# Side-chain swaps in a minibinder against a Burkholderia MoaD/ThiS family protein

A phenylalanine on a β-strand offered its ring as the hydrophobic centre of this site on the target, a MoaD/ThiS family protein from Burkholderia. The starting binder was a 63-residue, three-helix design. Every structure and binding effect described here was computed, and none was measured.

Target sequence: MAHLFFAASIQRHIETPEREIDARSVGEAFDTVFGEHPRLRGYILDDQGALRKHLSVFIDGQPIRDRQHLSDELGDASRVYVVQALTGG

Starting binder: SDDDEEENLRAFMRMMREKKERQRRRGGKAARRALRRFFKLLARLLSDKNREEFKAFFRRLMQ

Structure prediction before any mutation:
Amino acid sequence: MAHLFFAASIQRHIETPEREIDARSVGEAFDTVFGEHPRLRGYILDDQGALRKHLSVFIDGQPIRDRQHLSDELGDASRVYVVQALTGG
Amino acid sequence: SDDDEEENLRAFMRMMREKKERQRRRGGKAARRALRRFFKLLARLLSDKNREEFKAFFRRLMQ
């Protein structure tokens, strides 16, 4: 199962910021979480279903390759981090 | 917020530790290059204050 982590700014919208999810792709993992937390979709994805520009997603220490369709594959030990880029203060 | 910036910093430190563990079985130079490259990627996403703290963490991690 893949391990999915959300940064604190996103955690405000979910009860469990760390999840083990049975998914073959980033998009599939996100769909599982969105089913549990429907409002989260708008915080993560734009109207076209692509990853919003202020977010970054990393799989096992590598940025995802497909921000538009989230087709990056996940394995049983994959660790996925979803973080919000900082605008600076 | 400041709390969000601190949580991102903690997440980035966690990601670096995990990547170092994955790189443990590789050769020393190749592993160090991969870690430095990932550090640079993450550092660009931090505020100036947190970036300096992240740099100090990275130096300790690589010792």

Target Phe58 was surrounded by Met15 from binder helix 1 and Phe38, Leu42 and Leu45 from helix 2. Along helix 1, Asp4, Glu18 and Arg22 formed salt bridges with target Arg12, Arg79 and Asp60, respectively. Each trial made swaps in the best binder so far, called the reference.

## Trial 1: Glu7Ala and Lys19Arg

Glu7Ala with Lys19Arg gave a far poorer predicted binder than the start. In helix 1, Ala7 kept the contact with target Ala8 and added Ser9. Lys19 had hydrogen-bonded to the backbone of target Gly61, whereas Arg19 only grazed that loop. The lost bond may have mattered, though neither swap was isolated.

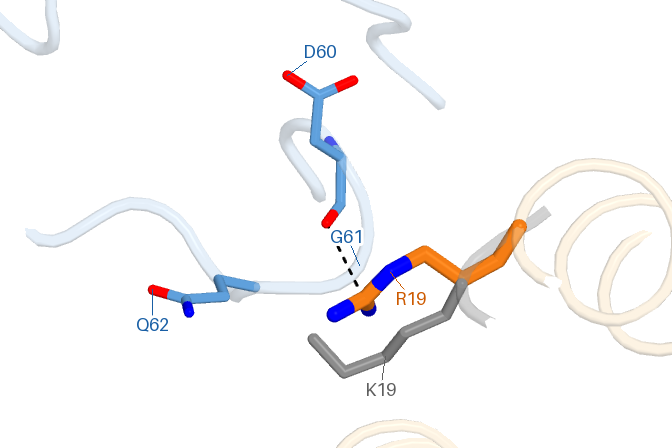
Lys19Arg beside target Asp60, Gly61 and Gln62, with the old side chain gray, the new one orange and target residues blue. Each close-up shows one of several predicted models, with close polar atoms joined by dashes; only those that persist from model to model count as bonds in the text.

## Trial 2: Lys19Arg and Gly28Ala

Pairing Lys19Arg with Gly28Ala also produced a much poorer predicted binder. No reliable pose emerged. Gly28, in helix 2, had made no lasting target contact, so the arginine shared with trial 1 was the likelier cause.

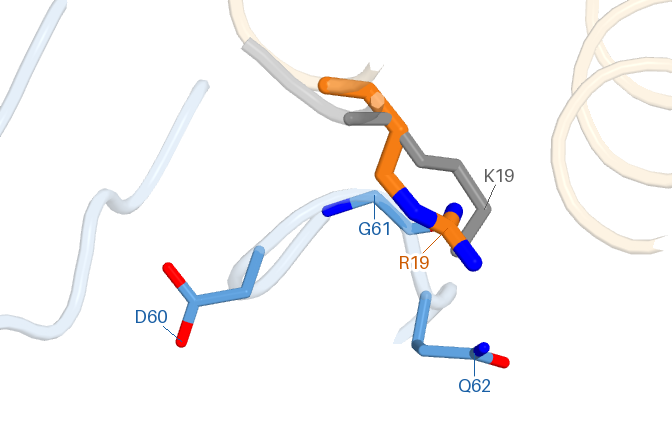
Lys19Arg near target Asp60, Gly61 and Gln62.

## Trial 3: Glu7Asp and Phe12Leu

Glu7Asp and Phe12Leu left predicted binding about level, and the reference stayed. The shorter Asp7 still met target Ala8, and Leu12 took over the ring's contact with target Val83. Both helix 1 positions appeared to tolerate a smaller side chain of similar character.

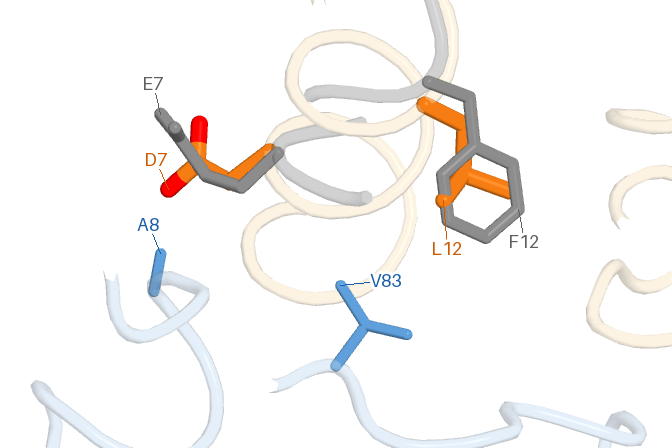
Glu7Asp and Phe12Leu with target Ala8 and Val83.

## Trial 4: Arg14Asn and Arg22His

With Arg14Asn and Arg22His, the design became a far poorer predicted binder. It could not be placed with confidence. In helix 1, Arg14 had lain against target Phe5 and Tyr81 and paired with the target's Glu18, while Arg22 had paired with target Asp60. Shorter, largely neutral residues probably could not sustain those salt bridges.

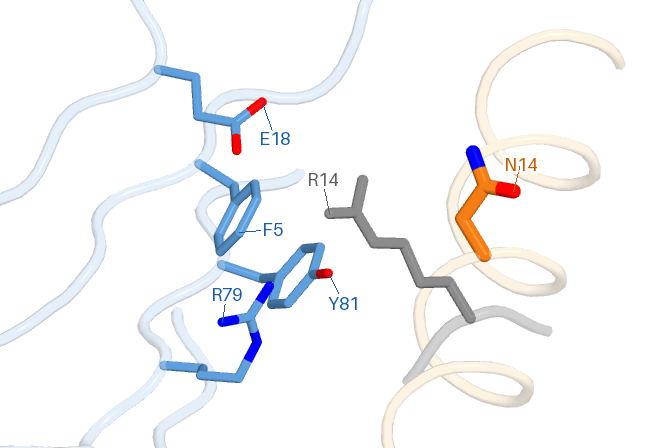
Arg14Asn among target Phe5, Glu18, Arg79 and Tyr81.

## Trial 5: Ala11Met and Met62Ile

Ala11Met and Met62Ile made a better predicted binder, which became the reference. Ala11 in helix 1 had scarcely reached target Tyr81; the longer methionine rested on both Tyr81 and Ala7. Binder Asn8 gained packing with target Leu86, while Arg14 lost its packing with Tyr81. Position 62, in helix 3, stayed out of contact, so filling space at 11 was the plausible, unproven explanation.

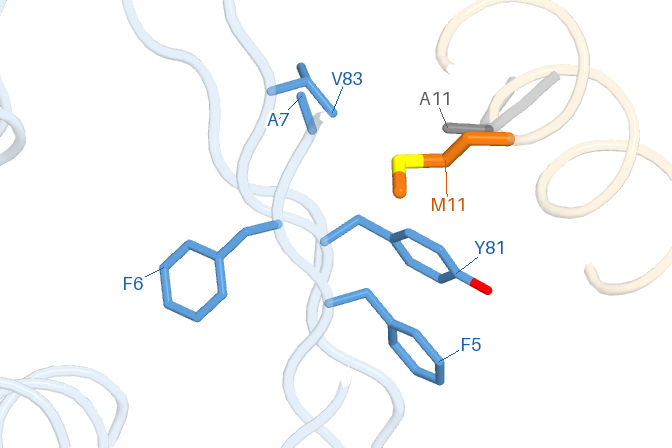
Ala11Met with target Phe5, Phe6, Ala7, Tyr81 and Val83.

## Trial 6: Met11Lys and Arg22Gln

A much poorer predicted binder came from Met11Lys and Arg22Gln. Its pose was uncertain. Lysine put a charge where methionine had covered target Ala7 and Tyr81, and glutamine removed the charge facing target Asp60. Either could have been costly.

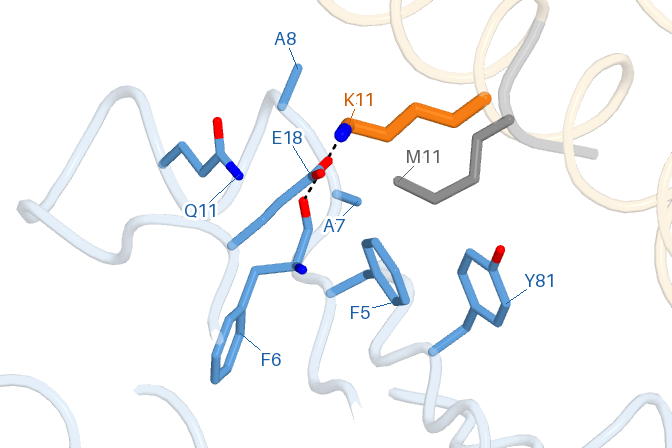
Met11Lys near target Phe5, Ala7 and Tyr81.

## Trial 7: Glu7Tyr and Arg22Asn

The Glu7Tyr and Arg22Asn variant was a poorer predicted binder. Tyr7 retained target Ala8, reached Ala7 and hydrogen-bonded to the target's Gln11. Asn22, however, lost all steady contact, including the salt bridge to target Asp60. That loss seemed to outweigh anything the tyrosine added.

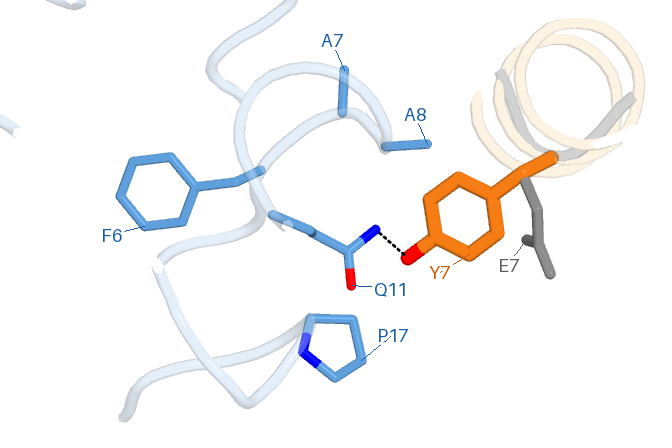
Glu7Tyr beside target Ala7, Ala8 and Gln11.

## Trial 8: Phe38Leu and Ser47Ala

Phe38Leu plus Ser47Ala yielded a better predicted binder, and both swaps were carried forward. Leu38 in helix 2 touched target Phe58 and Gly61, as phenylalanine had, and loop residue 47 still only brushed target Leu86. The hydrogen bond from binder Lys19 moved from the backbone of target Gly61 to that of Asp60. These small differences did not clearly explain the gain.

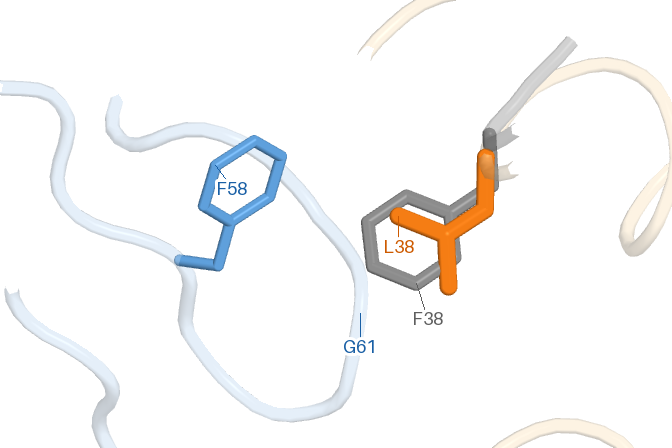
Phe38Leu with target Phe58 and Gly61.

## Trial 9: Asn8Gln and Leu35Val

Asn8Gln and Leu35Val turned the reference into a far poorer predicted binder. Gln8 kept the hydrogen bond to the backbone of target Gln84 but leaned on Val83 and Gln84 instead of Leu86. The binder shifted, parting its Glu5 from target Leu86 and its Leu38 from target Phe58. Position 35 had no steady target contact, although β-branched valine may have disturbed helix 2.

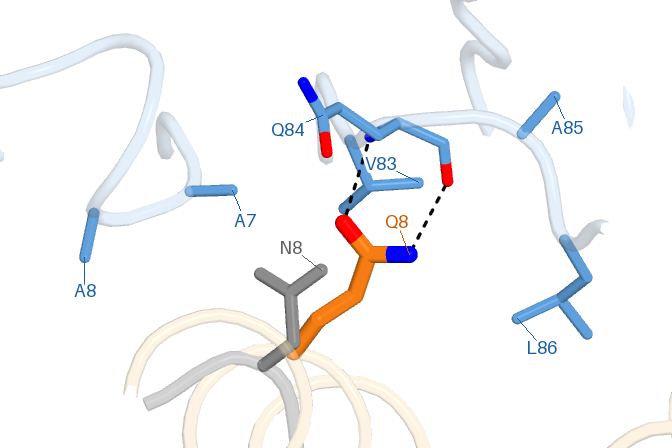
Asn8Gln with target Val83, Gln84, Ala85 and Leu86.

## Trial 10: Asp3Glu and Asp48Arg

Predicted binding was essentially unchanged by Asp3Glu and Asp48Arg, so the pair was not adopted. Neither position, in helices 1 and 3 respectively, engaged the target before or after, which could explain why even a charge reversal was tolerated.

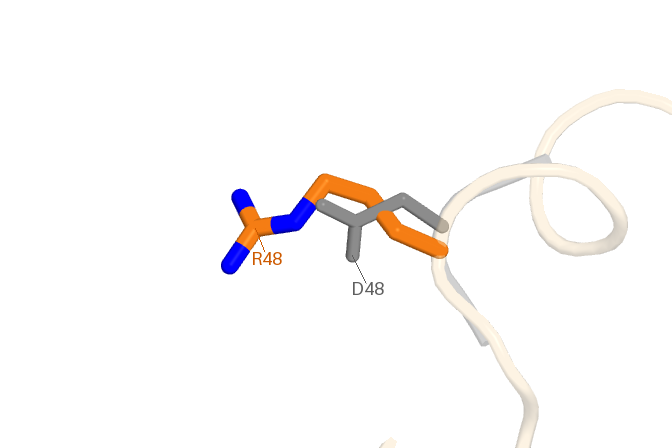
Asp48Arg, with no target residue near enough to draw.

## Trial 11: Asn8Gln and Arg14Ala

Combining Asn8Gln with Arg14Ala gave a much poorer predicted binder. The complex had no dependable arrangement. Alanine could replace neither Arg14's packing on target Phe5 nor its hydrogen bond to target Tyr81, but that loss could not be separated from the swap at 8.

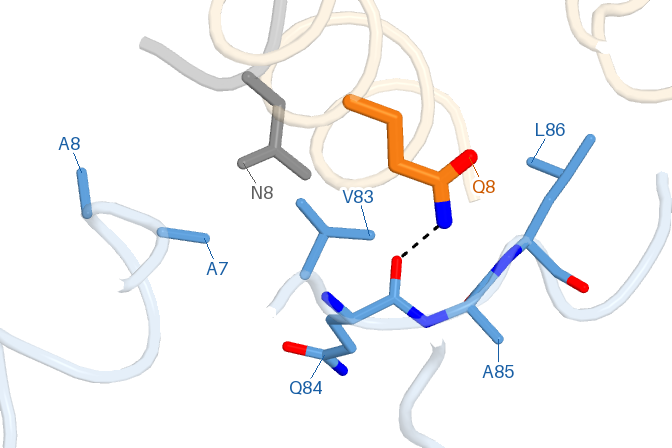
Asn8Gln near target Ala7, Val83, Gln84 and Leu86.

## Trial 12: Asp4Gln and Glu7Lys

After Asp4Gln and Glu7Lys, the design was a far poorer predicted binder. Its placement was unresolved. Asp4 had touched target Ser9 and paired with Arg12, and Glu7 had touched target Ala8. Replacing two acids with an amide and a base probably spoiled the charge match to this target helix.

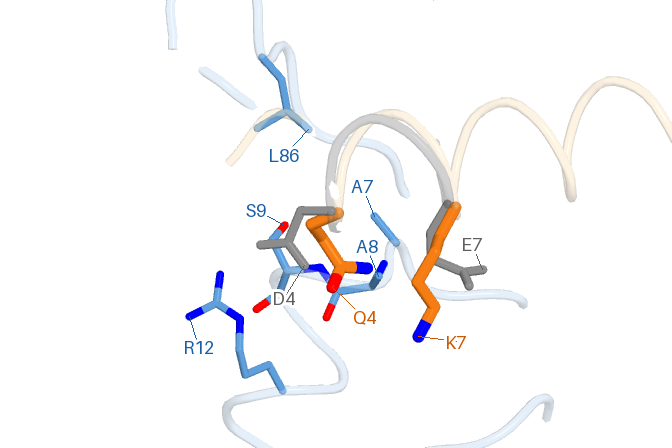
Asp4Gln and Glu7Lys, laid onto the earlier design's pose, with target Ala8, Ser9 and Arg12.

## Trial 13: Leu45Ile and Arg51Thr

Leu45Ile and Arg51Thr resulted in a much poorer predicted binder. No trustworthy pose was found. Leu45 had fitted against target Phe58 and Ala85, its backbone hydrogen-bonded to that of Leu86. Branching nearer the backbone may have upset this fit, though Thr51, at a position without target contacts, could have weakened helix 3.

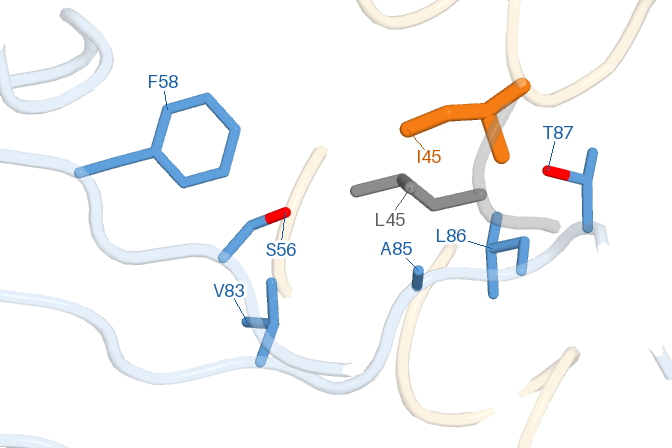
Leu45Ile among target Ser56, Phe58, Ala85 and Leu86.

## Trial 14: Leu42Ile and Leu45Arg

The design carrying Leu42Ile and Leu45Arg was a far poorer predicted binder. Both leucines had met target Phe58, and neither replacement did. Arg45 stayed on target Ala85 and hydrogen-bonded to Ser56, apparently too little compensation for uncovering the ring.

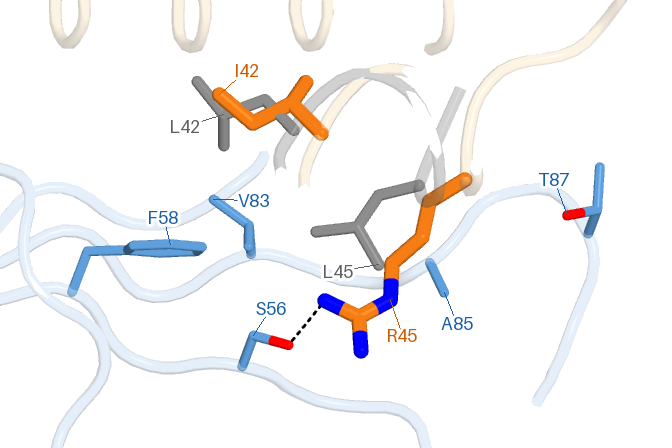
Leu45Arg and Leu42Ile with target Ser56, Phe58 and Ala85.

## Trial 15: Phe12His and Lys19Leu

Phe12His together with Lys19Leu made a much poorer predicted binder. His12 reached target Phe58 and Leu86 as well as Val83, while Leu19 touched target Gly61 but lost the hydrogen bond to Asp60's backbone. The binder moved, drawing its Leu41 off target Pro63 and its Leu42 off Phe58. The new contacts seemed to come at the expense of helix 2.

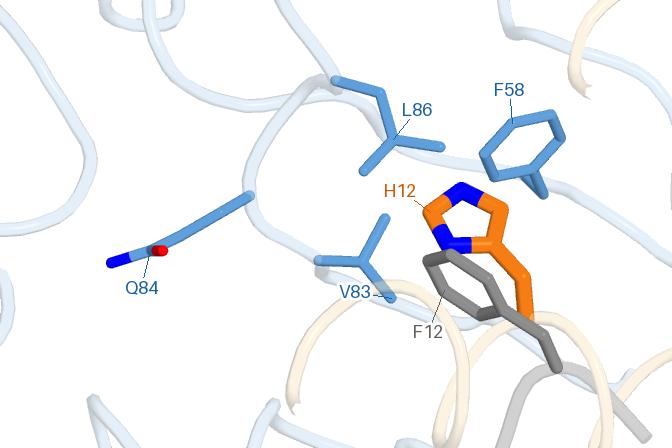
Phe12His beside target Phe58, Val83, Gln84 and Leu86.

## Trial 16: Asn8Val and Met15Trp

A far poorer predicted binder followed from Asn8Val and Met15Trp. It lacked a well-defined pose. Valine's side chain could not hydrogen-bond to target Gln84, and rigid tryptophan may have been too bulky for methionine's place between target Phe58 and Tyr81.

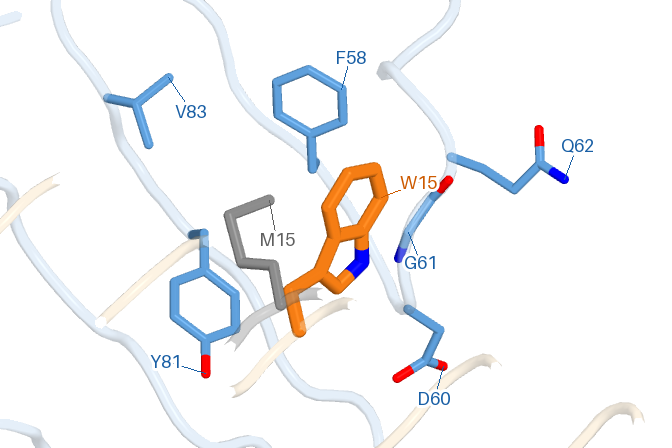
Met15Trp, laid onto the earlier design's pose, with target Phe58, Gly61, Tyr81 and Val83.

## Trial 17: Asn8Gln and Asp48Arg

Asn8Gln with Asp48Arg produced a better predicted binder and became the reference. Like asparagine, Gln8 bonded to the backbone of target Gln84 and rested on Leu86, while Arg48 made no steady contact. The contacts thus left the gain unexplained. Each swap had appeared before with other partners and no gain, and the losses in trials 9 and 11 now looked dependent on Leu35Val and Arg14Ala.

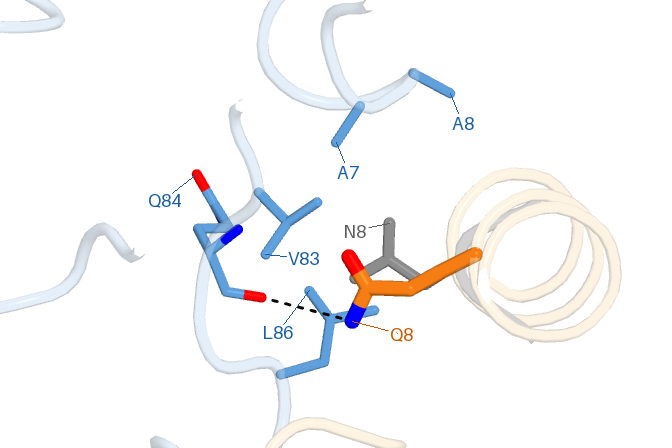
Asn8Gln beside target Val83, Gln84 and Leu86.

## Trial 18: Glu7Met and Leu41Arg

Introducing Glu7Met and Leu41Arg gave a much poorer predicted binder. Its position on the target was uncertain. Leu41 in helix 2 had covered target Phe58 and Pro63, a nonpolar patch probably ill suited to arginine. Losing the acid at 7 may also have contributed.

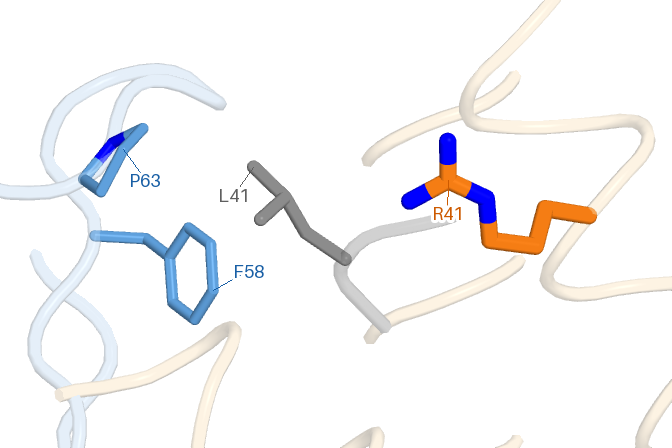
Leu41Arg, laid onto the earlier design's pose, with target Phe58 and Pro63.

## Trial 19: Glu18Lys and Arg22Ile

Glu18Lys and Arg22Ile left a far poorer predicted binder. No convincing pose remained. Binder Glu18 had paired with target Arg79 and hydrogen-bonded to Tyr81. Lysine would be expected to repel that arginine, and Ile22 could not form the salt bridge to target Asp60.

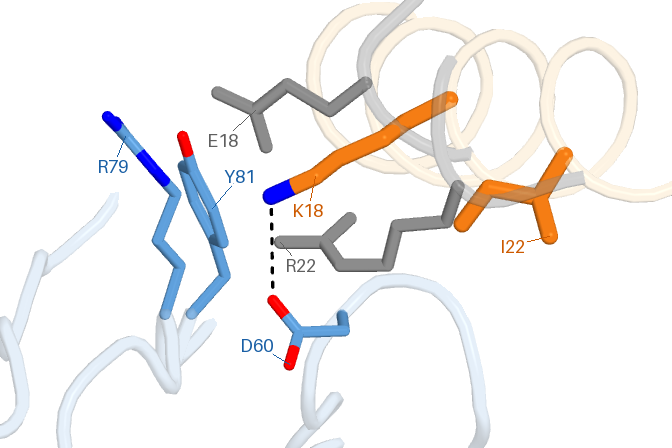
Glu18Lys and Arg22Ile with target Asp60, Arg79 and Tyr81.

## The final design

The design from trial 17 was the best overall and a far better predicted binder than the start. It carried Asn8Gln, Ala11Met, Phe38Leu, Ser47Ala, Asp48Arg and Met62Ile, and its interface was modelled with confidence.

Final binder: SDDDEEEQLRMFMRMMREKKERQRRRGGKAARRALRRLFKLLARLLARKNREEFKAFFRRLIQ

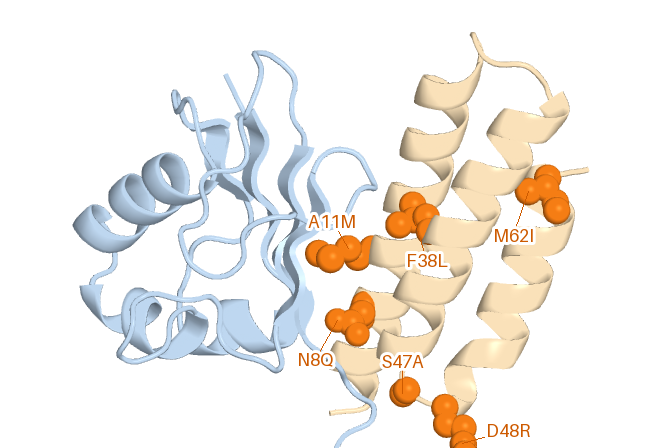
The whole final complex, with the target pale blue, the binder pale orange and side chains that differ from the start as orange spheres.

## What this target wants from a binder

The predictions favored nonpolar cover for target Phe58, supplied by binder Met15 and leucines at 38, 41, 42 and 45. Nearby, they favored methionine at 11 against target Ala7 and Tyr81, and accepted phenylalanine or leucine at 12 against target Val83.

Around that core, they favored matched polar groups: binder Asp4 with target Arg12, Glu18 with target Arg79 and Tyr81, Arg22 with target Asp60, and an amide at 8 for the backbone of target Gln84. Binder Arg14 and Lys19 also seemed worth keeping, since every variant replacing them fared far worse, although Arg14 was not among the final contacts.

Because swaps came in pairs, single-residue lessons remained inferences. The predictions disfavored designs that removed the salt bridges, put charge at 11, 41 or 45, placed tryptophan at 15, or exchanged helix 2 leucines for β-branched residues. They favored adding nonpolar contact while keeping the Phe58 cluster and its surrounding charge pairs intact.